# Substitutions in a minibinder against a maleylpyruvate isomerase family enzyme

The target is a bacterial mycothiol-dependent enzyme of the maleylpyruvate isomerase family.

Target sequence: MDDAQLLALTADNRRLFADVLDSLGEGHARDATLCNDWNVRTLAGHMLQPVHVPSWRFLLTAARHRSMARACDVHAARLGDRPLAQIAAELRHPARTGSKPWYIGWAGPFTDSCIHLRDLAEPQGLDATVPLEHWQAALGIIVSPRGRESFVPTPGLLDGLRWEATDTDWVHDPTDEGGDPGPTVSGTSETLAMVMSGRPAYLDRIGGDGAATVRERLGG

Starting minibinder sequence: MTEQEKRQKTKNEIGIFLRFNGIFLSKKILDKFVLSLIDFALAQPSDDSASDEEIEDFPADFFARN

Here is the predicted structure of the unmutated complex.
């Protein structure tokens, strides 16, 4: 899937995120999200980062603070310092829609937009989710060797386990990468993506003989 | 964590970010890029006051030279 296609799917995901923000309203700005350190306002601000901050400026902030995590916090707080309705409007109608020399890929913003919709919606008890096609694309990105480094925060979480979607024919098998066979972890495509990205709230939704291993790796 | 350990960790994280986005730098070039990025950051005003135009020029120039 090329960057133009990923951009279009990201725009769809951003509209869904904006719809949830509008349904919650400003009174929920301090509510928790699945991003442990971020409330609704901060998470919404982070969603604006690819809209306002060229990728190289983000790297500059990381270099200045000697911390990629701190760079995320700095920009999320700054961009979140505006009404939630304004954030929603900007997500629907971003001032920066095309690539610049510093927009070096849309796989990251796309994958984030899938995960963060559920980060927002799950603690509120809302069913909002991205289409199944979006979850399948995100899974392919997350399990890729480069994607694991970026989106799987628990080192070794995927190691030695077969991951099997229950709502599609999608499988990630360690033997395809020269590893040994291992027990299966099953769940919907959304569940697998949210668990892989480190969201413990989804741990009760996985099944299979490998589920206990995942709970230990992610919980401990 | 020492400042040197923080710089090394951040260099590794920047490397991961670049590789994820299809930019593959040798260890030598990554070191040079990160040092240039730090030097440029320290010459800038705070993140809130830096102009997008000034910041947007740095990376294109770096890659063209290397």
């Amino acid at each position: 899937m090329d960057d133009a296609q990923l951009l279009a799917l990201t725009a769809d995901n951003r509209r869904l995120f904006a719809d949830v923000l509008d349904s919650l309203g400003e009174g929920h700005a301090r509510d928790a999200t699945l991003c442990n350190d971020w409330n609704v306002r901060t998470l919404a601000g982070h969603m604006l980062q690819p809209v306002h901050v060229p990728s190289w400026r983000f790297l500059l902030t990381a270099a200045r603070h000697r911390s990629m995590a701190r760079a995320c916090d700095v920009h999320a707080a700054r961009l979140g310092d505006r009404p939630l309705a304004q954030i929603a409007a900007e997500l629907r109608h971003p001032a920066r829609t095309g690539s610049k020399p510093w927009y070096i890929g849309w796989a990251g913003p796309f994958t984030d937009s899938c995960i963060h919709l559920r980060d927002l919606a799950e603690p509120q008890g809302l069913d909002a989710t991205v289409p199944l096609e979006h979850w399948q694309a995100a899974l392919g990105i997350i399990v890729s060797p480069r994607g694991r480094e970026s989106f799987v925060p628990t080192p070794g979480l995927l190691d030695g386990l077969r991951w099997e979607a229950t709502d599609t024919d999608w499988v990630h098998d360690p033997t395809d990468e020269g590893g040994d066979p291992g027990p299966t972890v099953s769940g919907t495509s959304e569940t697998l993506a949210m668990v892989m990205s480190g969201r413990p709230a989804y741990l009760d939704r996985i099944g299979g003989d490998g589920a206990a291993t995942v709970r230990e790796r992610l919980g401990g | 964590m020492t400042e040197q350990e923080k710089r090394q960790k951040t260099k590794n994280e920047i490397g991961i970010f670049l590789r994820f986005n299809g930019i593959f730098l040798s260890k030598k070039i990554l070191d040079k890029f990160v040092l240039s990025l730090i030097d440029f950051a320290l010459a800038q005003p705070s993140d809130d006051s830096a102009s997008d135009e000034e910041i947007e020029d740095f990376p294109a120039d770096f890659f063209a030279r290397n």

All structures and outcomes described here come from computation, and none has been measured in an experiment.

## Trial 1: I to F at position 14

Changing I to F at position 14, in the binder's first helix, leaves predicted affinity about the same. The isoleucine touches target L59, and the larger ring also reaches A62, A63 and M68, while binder T10 loses a hydrogen bond to the target's S67 backbone. The wider contact brings no net benefit, so the starting design remains the template, the best design so far and the basis for the next substitution.

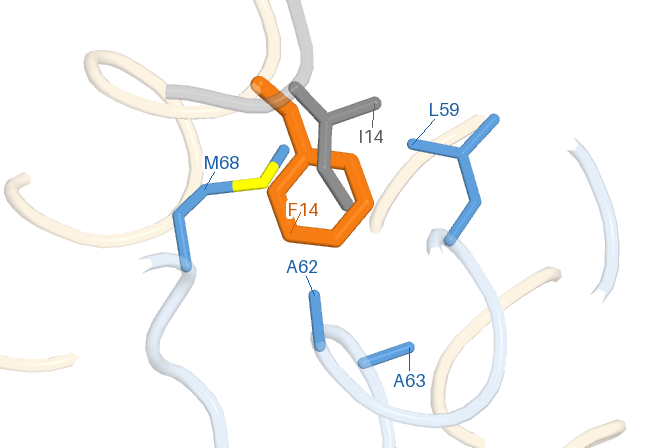
I to F at position 14 beside target L59, A62, A63 and M68, with the old side chain gray, the new one orange and target residues blue. These views use one predicted model apiece and draw its polar contacts as dashes; some don't hold up in repeat predictions, and the text doesn't count them.

## Trial 2: L to N at position 37

Substituting L to N at position 37, in the second helix, is predicted to impair binding severely. Leucine rests on a hydrophobic patch formed by target L59, L60 and A63, whereas the variant cannot be placed reliably on the target. A polar amide is probably a poor partner for that surface.

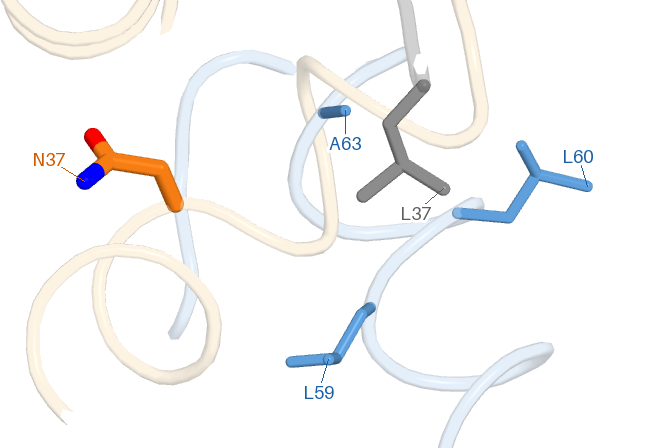
L to N at position 37, with the variant overlaid on the template's pose beside target L59, L60 and A63.

## Trial 3: L to I at position 18

With L to I at position 18, in the first helix, the design is a far poorer predicted binder. The leucine only grazes target L59 and I104, yet its replacement leaves the binding mode uncertain. Those contacts do not explain the result, though isoleucine's branch next to the backbone may disturb the binder's own packing.

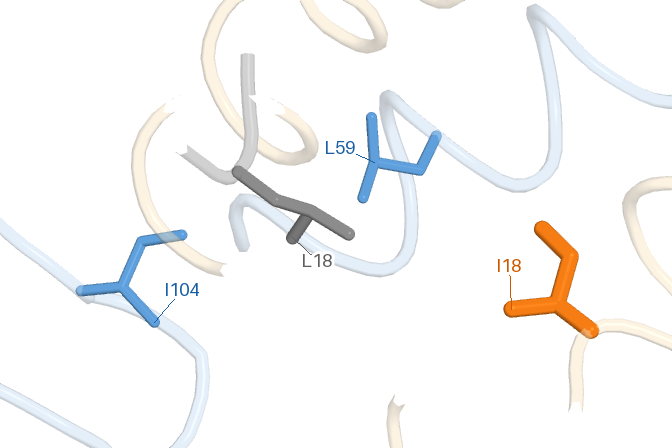
L to I at position 18, with the variant overlaid on the template's pose near target L59 and I104.

## Trial 4: F to I at position 33

The substitution F to I at position 33, in the second helix, is predicted to be harmless. The ring's contact with target L59 disappears and the binder shifts, bringing its L42 against target R66 and breaking the hydrogen bond from its T10 to target S67. The ring appears dispensable, but the template is unchanged.

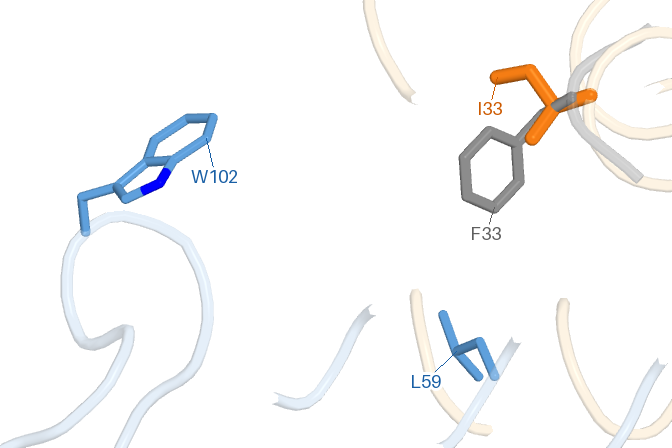
F to I at position 33, shown with target L59 and W102.

## Trial 5: L to F at position 37

Predicted affinity decreases sharply with L to F at position 37. Leucine's fit against target L59, L60 and A63 gives way to a complex with no dependable arrangement. Since both asparagine and phenylalanine fare badly, this site seems to require a particular size and shape as well as nonpolar character.

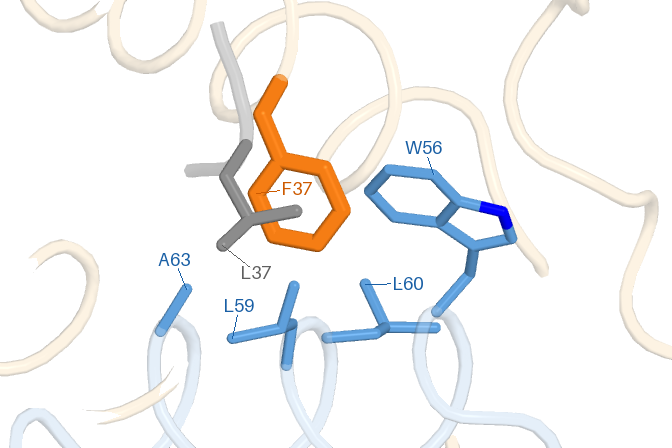
L to F at position 37, shown with target W56, L59, L60 and A63.

## Trial 6: T to V at position 10

Changing T to V at position 10, in the first helix, is predicted to improve binding greatly. Threonine touches target R66 and hydrogen bonds to the loop backbone at R66 and S67. Valine gives up those bonds and nestles against A62, R66 and S67, while binder I38 gains contact with R66.

The two side chains are similar in size, which suggests that a methyl group suits this spot better than a hydroxyl that must shed water to bind. The variant becomes the template.

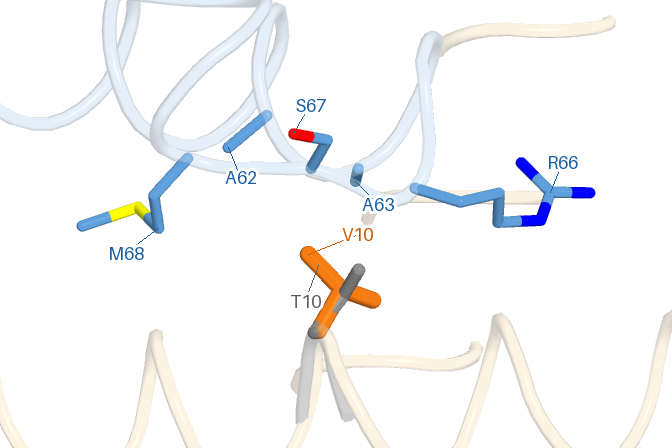
T to V at position 10, shown with target A62, A63, R66, S67 and M68.

## Trial 7: K to E at position 28

The variant with K to E at position 28, in the second helix, is level with the template by the score. Neither residue makes a lasting contact with the target, which probably explains why reversing the charge matters so little. The lysine stays.

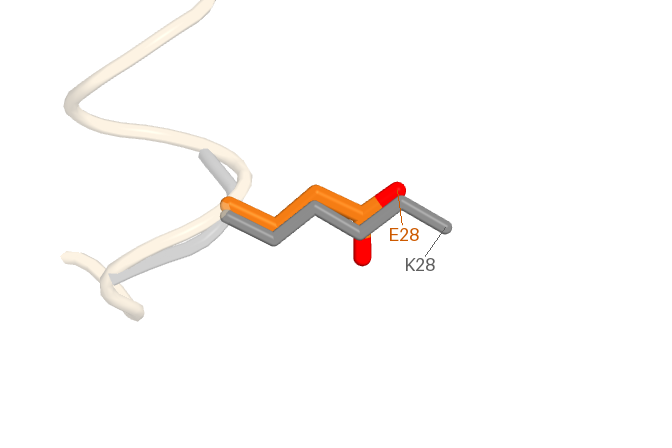
K to E at position 28, with no target residue close enough to draw.

## Trial 8: V to M at position 10

Substituting V to M at position 10 is predicted to be harmful. Methionine keeps the contact with target R66 but trades A62 and S67 for A63. Binder K6 also parts from target R66, and binder F17 from target F58. Taken with threonine, this suggests a preference for a side chain that is both compact and nonpolar, and valine is retained.

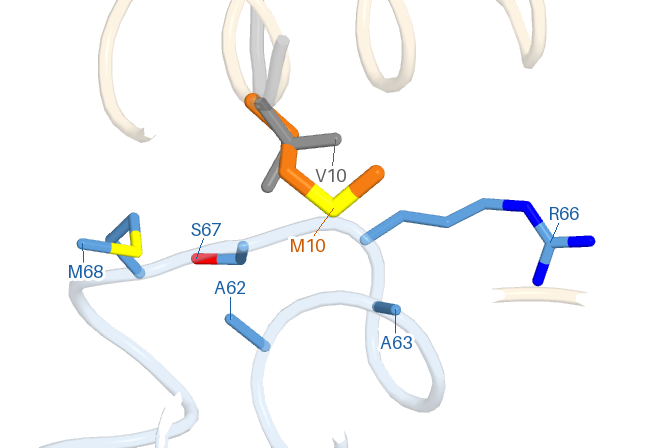
V to M at position 10, shown with target A62, A63, R66, S67 and M68.

## Trial 9: E to W at position 13

A design carrying E to W at position 13, in the first helix, is far inferior by the score. Glutamate lies against target M68 and hydrogen bonds to its backbone, but with tryptophan no convincing complex emerges. The lost hydrogen bond, the added bulk or both may be responsible.

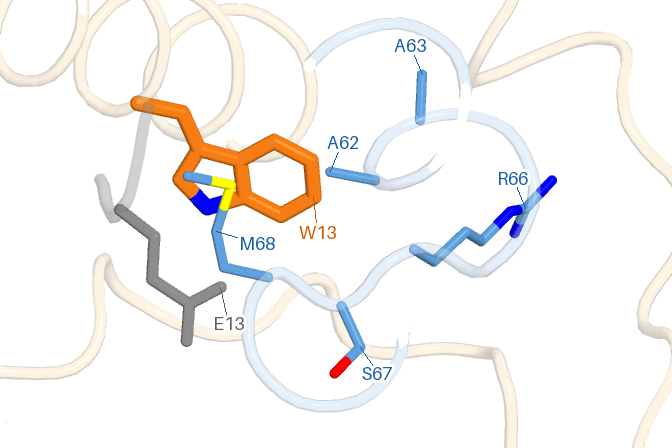
E to W at position 13, shown with target A62, A63, R66, S67 and M68.

## Trial 10: K to I at position 11

Predicted affinity increases with K to I at position 11, in the first helix. Neither side chain consistently touches the target. Elsewhere, binder D48 gains contact with target V74, and binder F33 loses contact with target L59. These changes offer no clear explanation, and the effect may act through the binder's own structure. I11 joins V10 in the template.

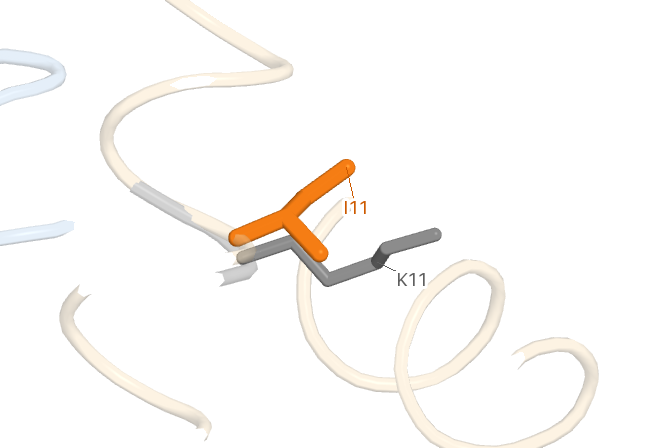
K to I at position 11, with no target residue near enough to be shown.

## Trial 11: F to N at position 20

Changing F to N at position 20, late in the first helix, yields a much poorer predicted binder. The ring sits among target A107, G108, I141, R146, G147, S150 and F151, whereas asparagine merely brushes R146 and E149. Binder K6, F17 and N21 also lose their respective contacts with target R66, F58 and I104. The small polar residue probably leaves an anchoring pocket unfilled, and F20 is kept.

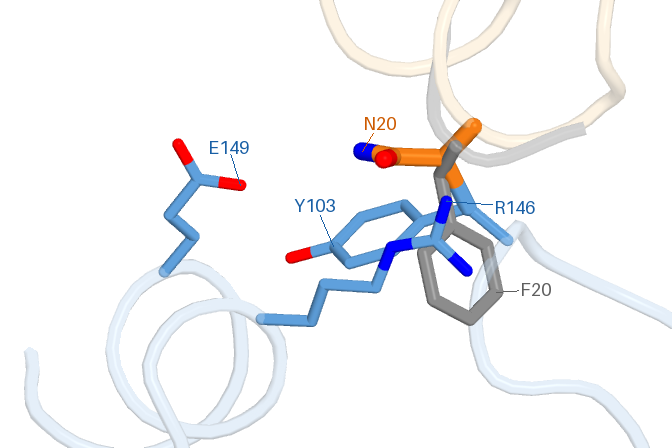
F to N at position 20, with the template overlaid on the variant's pose beside target Y103, R146 and E149.

## Trial 12: F to H at position 24

The substitution F to H at position 24, in the loop after the first helix, has little effect on predicted binding. Both rings lie against target R146, and histidine adds a hydrogen bond to it. That bond may only compensate for a smaller, more polar ring. The template keeps phenylalanine.

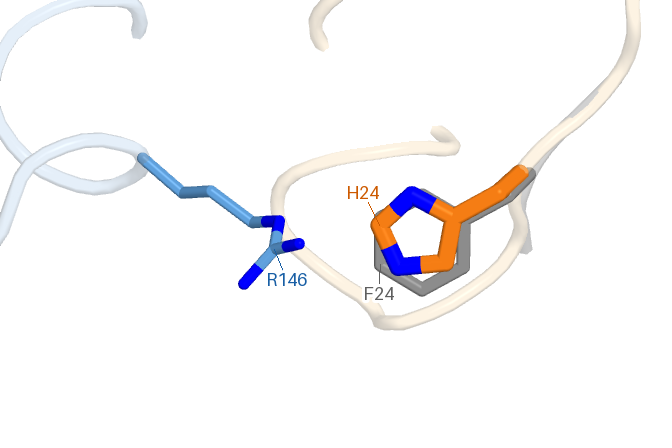
F to H at position 24, shown with target R146.

## Trial 13: P to V at position 59

Substituting P to V at position 59, in the third helix, is predicted to be helpful. Proline scarcely reaches target W56, while valine packs against it, as binder L18 now does too. Binder D47 takes over from D48 in hydrogen bonding to target H65, and binder D48 and D52 lose contact with target V74 and H52, respectively.

Better nonpolar cover for the tryptophan may account for the gain, and removing proline may also steady the helix. V59 is carried into the template.

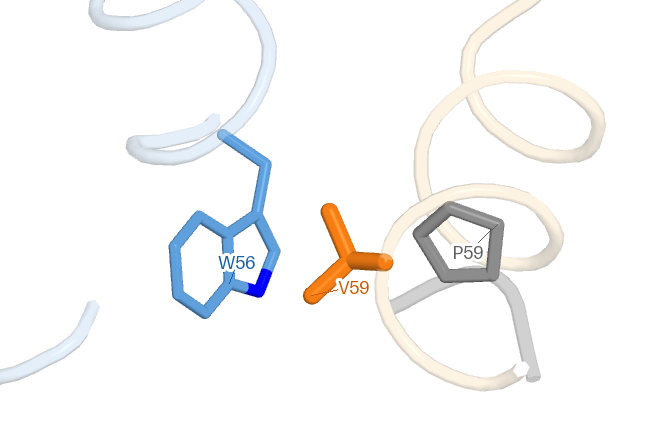
P to V at position 59, with the earlier binder overlaid on the variant's pose beside target W56.

## Trial 14: R to Y at position 7

With R to Y at position 7, in the first helix, the design is neither superior nor inferior by the score. Arginine places a positive charge near target R66, and tyrosine replaces it with a packing contact, but binder F17 loses touch with target M68. Any relief of repulsion seems small or offset, and the substitution is not kept.

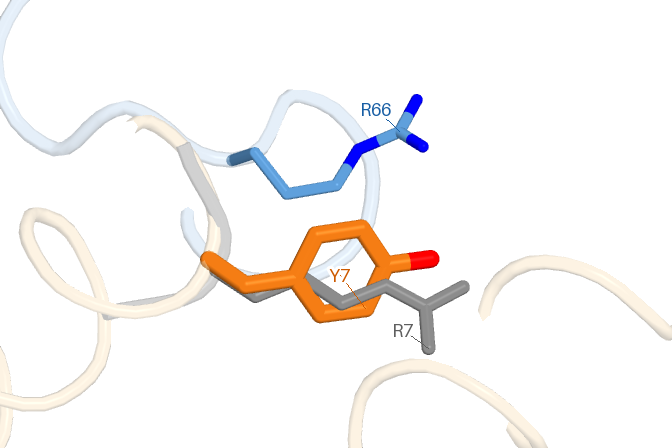
R to Y at position 7, shown with target R66.

## Trial 15: I to Q at position 16

Predicted affinity is essentially unchanged by I to Q at position 16, in the first helix. Glutamine preserves isoleucine's contact with target E149 and adds a hydrogen bond to its backbone. The site appears to accept either chemistry, and the template stays as it is.

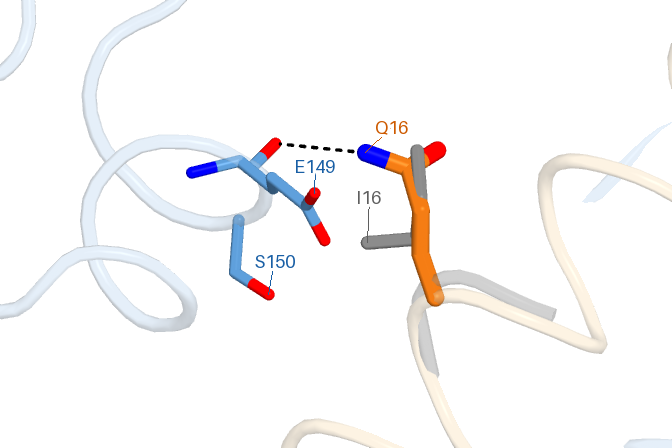
I to Q at position 16, shown with target E149 and S150.

## The final design

The best design combines T to V at position 10, K to I at position 11 and P to V at position 59. It is a far better predicted binder than the starting design, and its interface is modelled with confidence.

Final sequence: MTEQEKRQKVINEIGIFLRFNGIFLSKKILDKFVLSLIDFALAQPSDDSASDEEIEDFVADFFARN

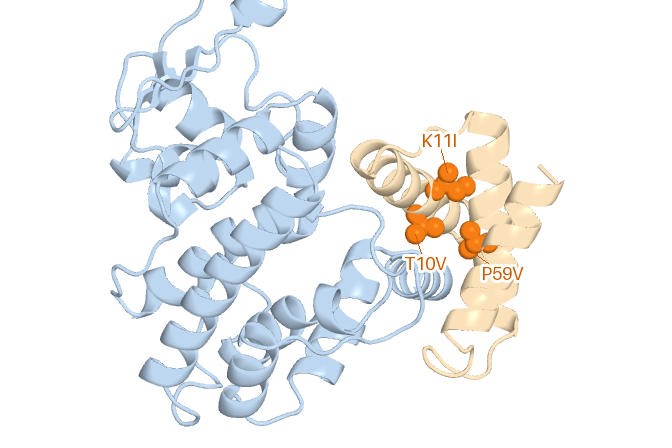
The whole final complex, with the target pale blue, the binder pale orange and side chains that differ from the start as orange spheres.

## What the target wants from a binder

The predictions favor nonpolar side chains matched to each site: a large ring at binder position 20 for the pocket around target I141 and F151, leucine at 37 against target L59, L60 and A63, compact valine at 10 beside the target's R66 loop, and valine at 59 on target W56. They also favor leucine at 18, which reaches W56 in the final design, and isoleucine at 11, whose role appears indirect.

Among polar residues, glutamate at 13 is favored over tryptophan against the target's M68 backbone. Modelled salt bridges link binder E3, R19, D47 and D52 to target R66, E149, R64 and R57, respectively, although no trial tests them. Binder positions 7, 14, 16, 24, 28 and 33 tolerate the substitutions tried, and an extra contact or hydrogen bond does not by itself raise predicted affinity.

The predictions argue against asparagine at 20 or 37, bulkier residues such as methionine at 10, tryptophan at 13 or phenylalanine at 37, and even the seemingly conservative isoleucine at 18.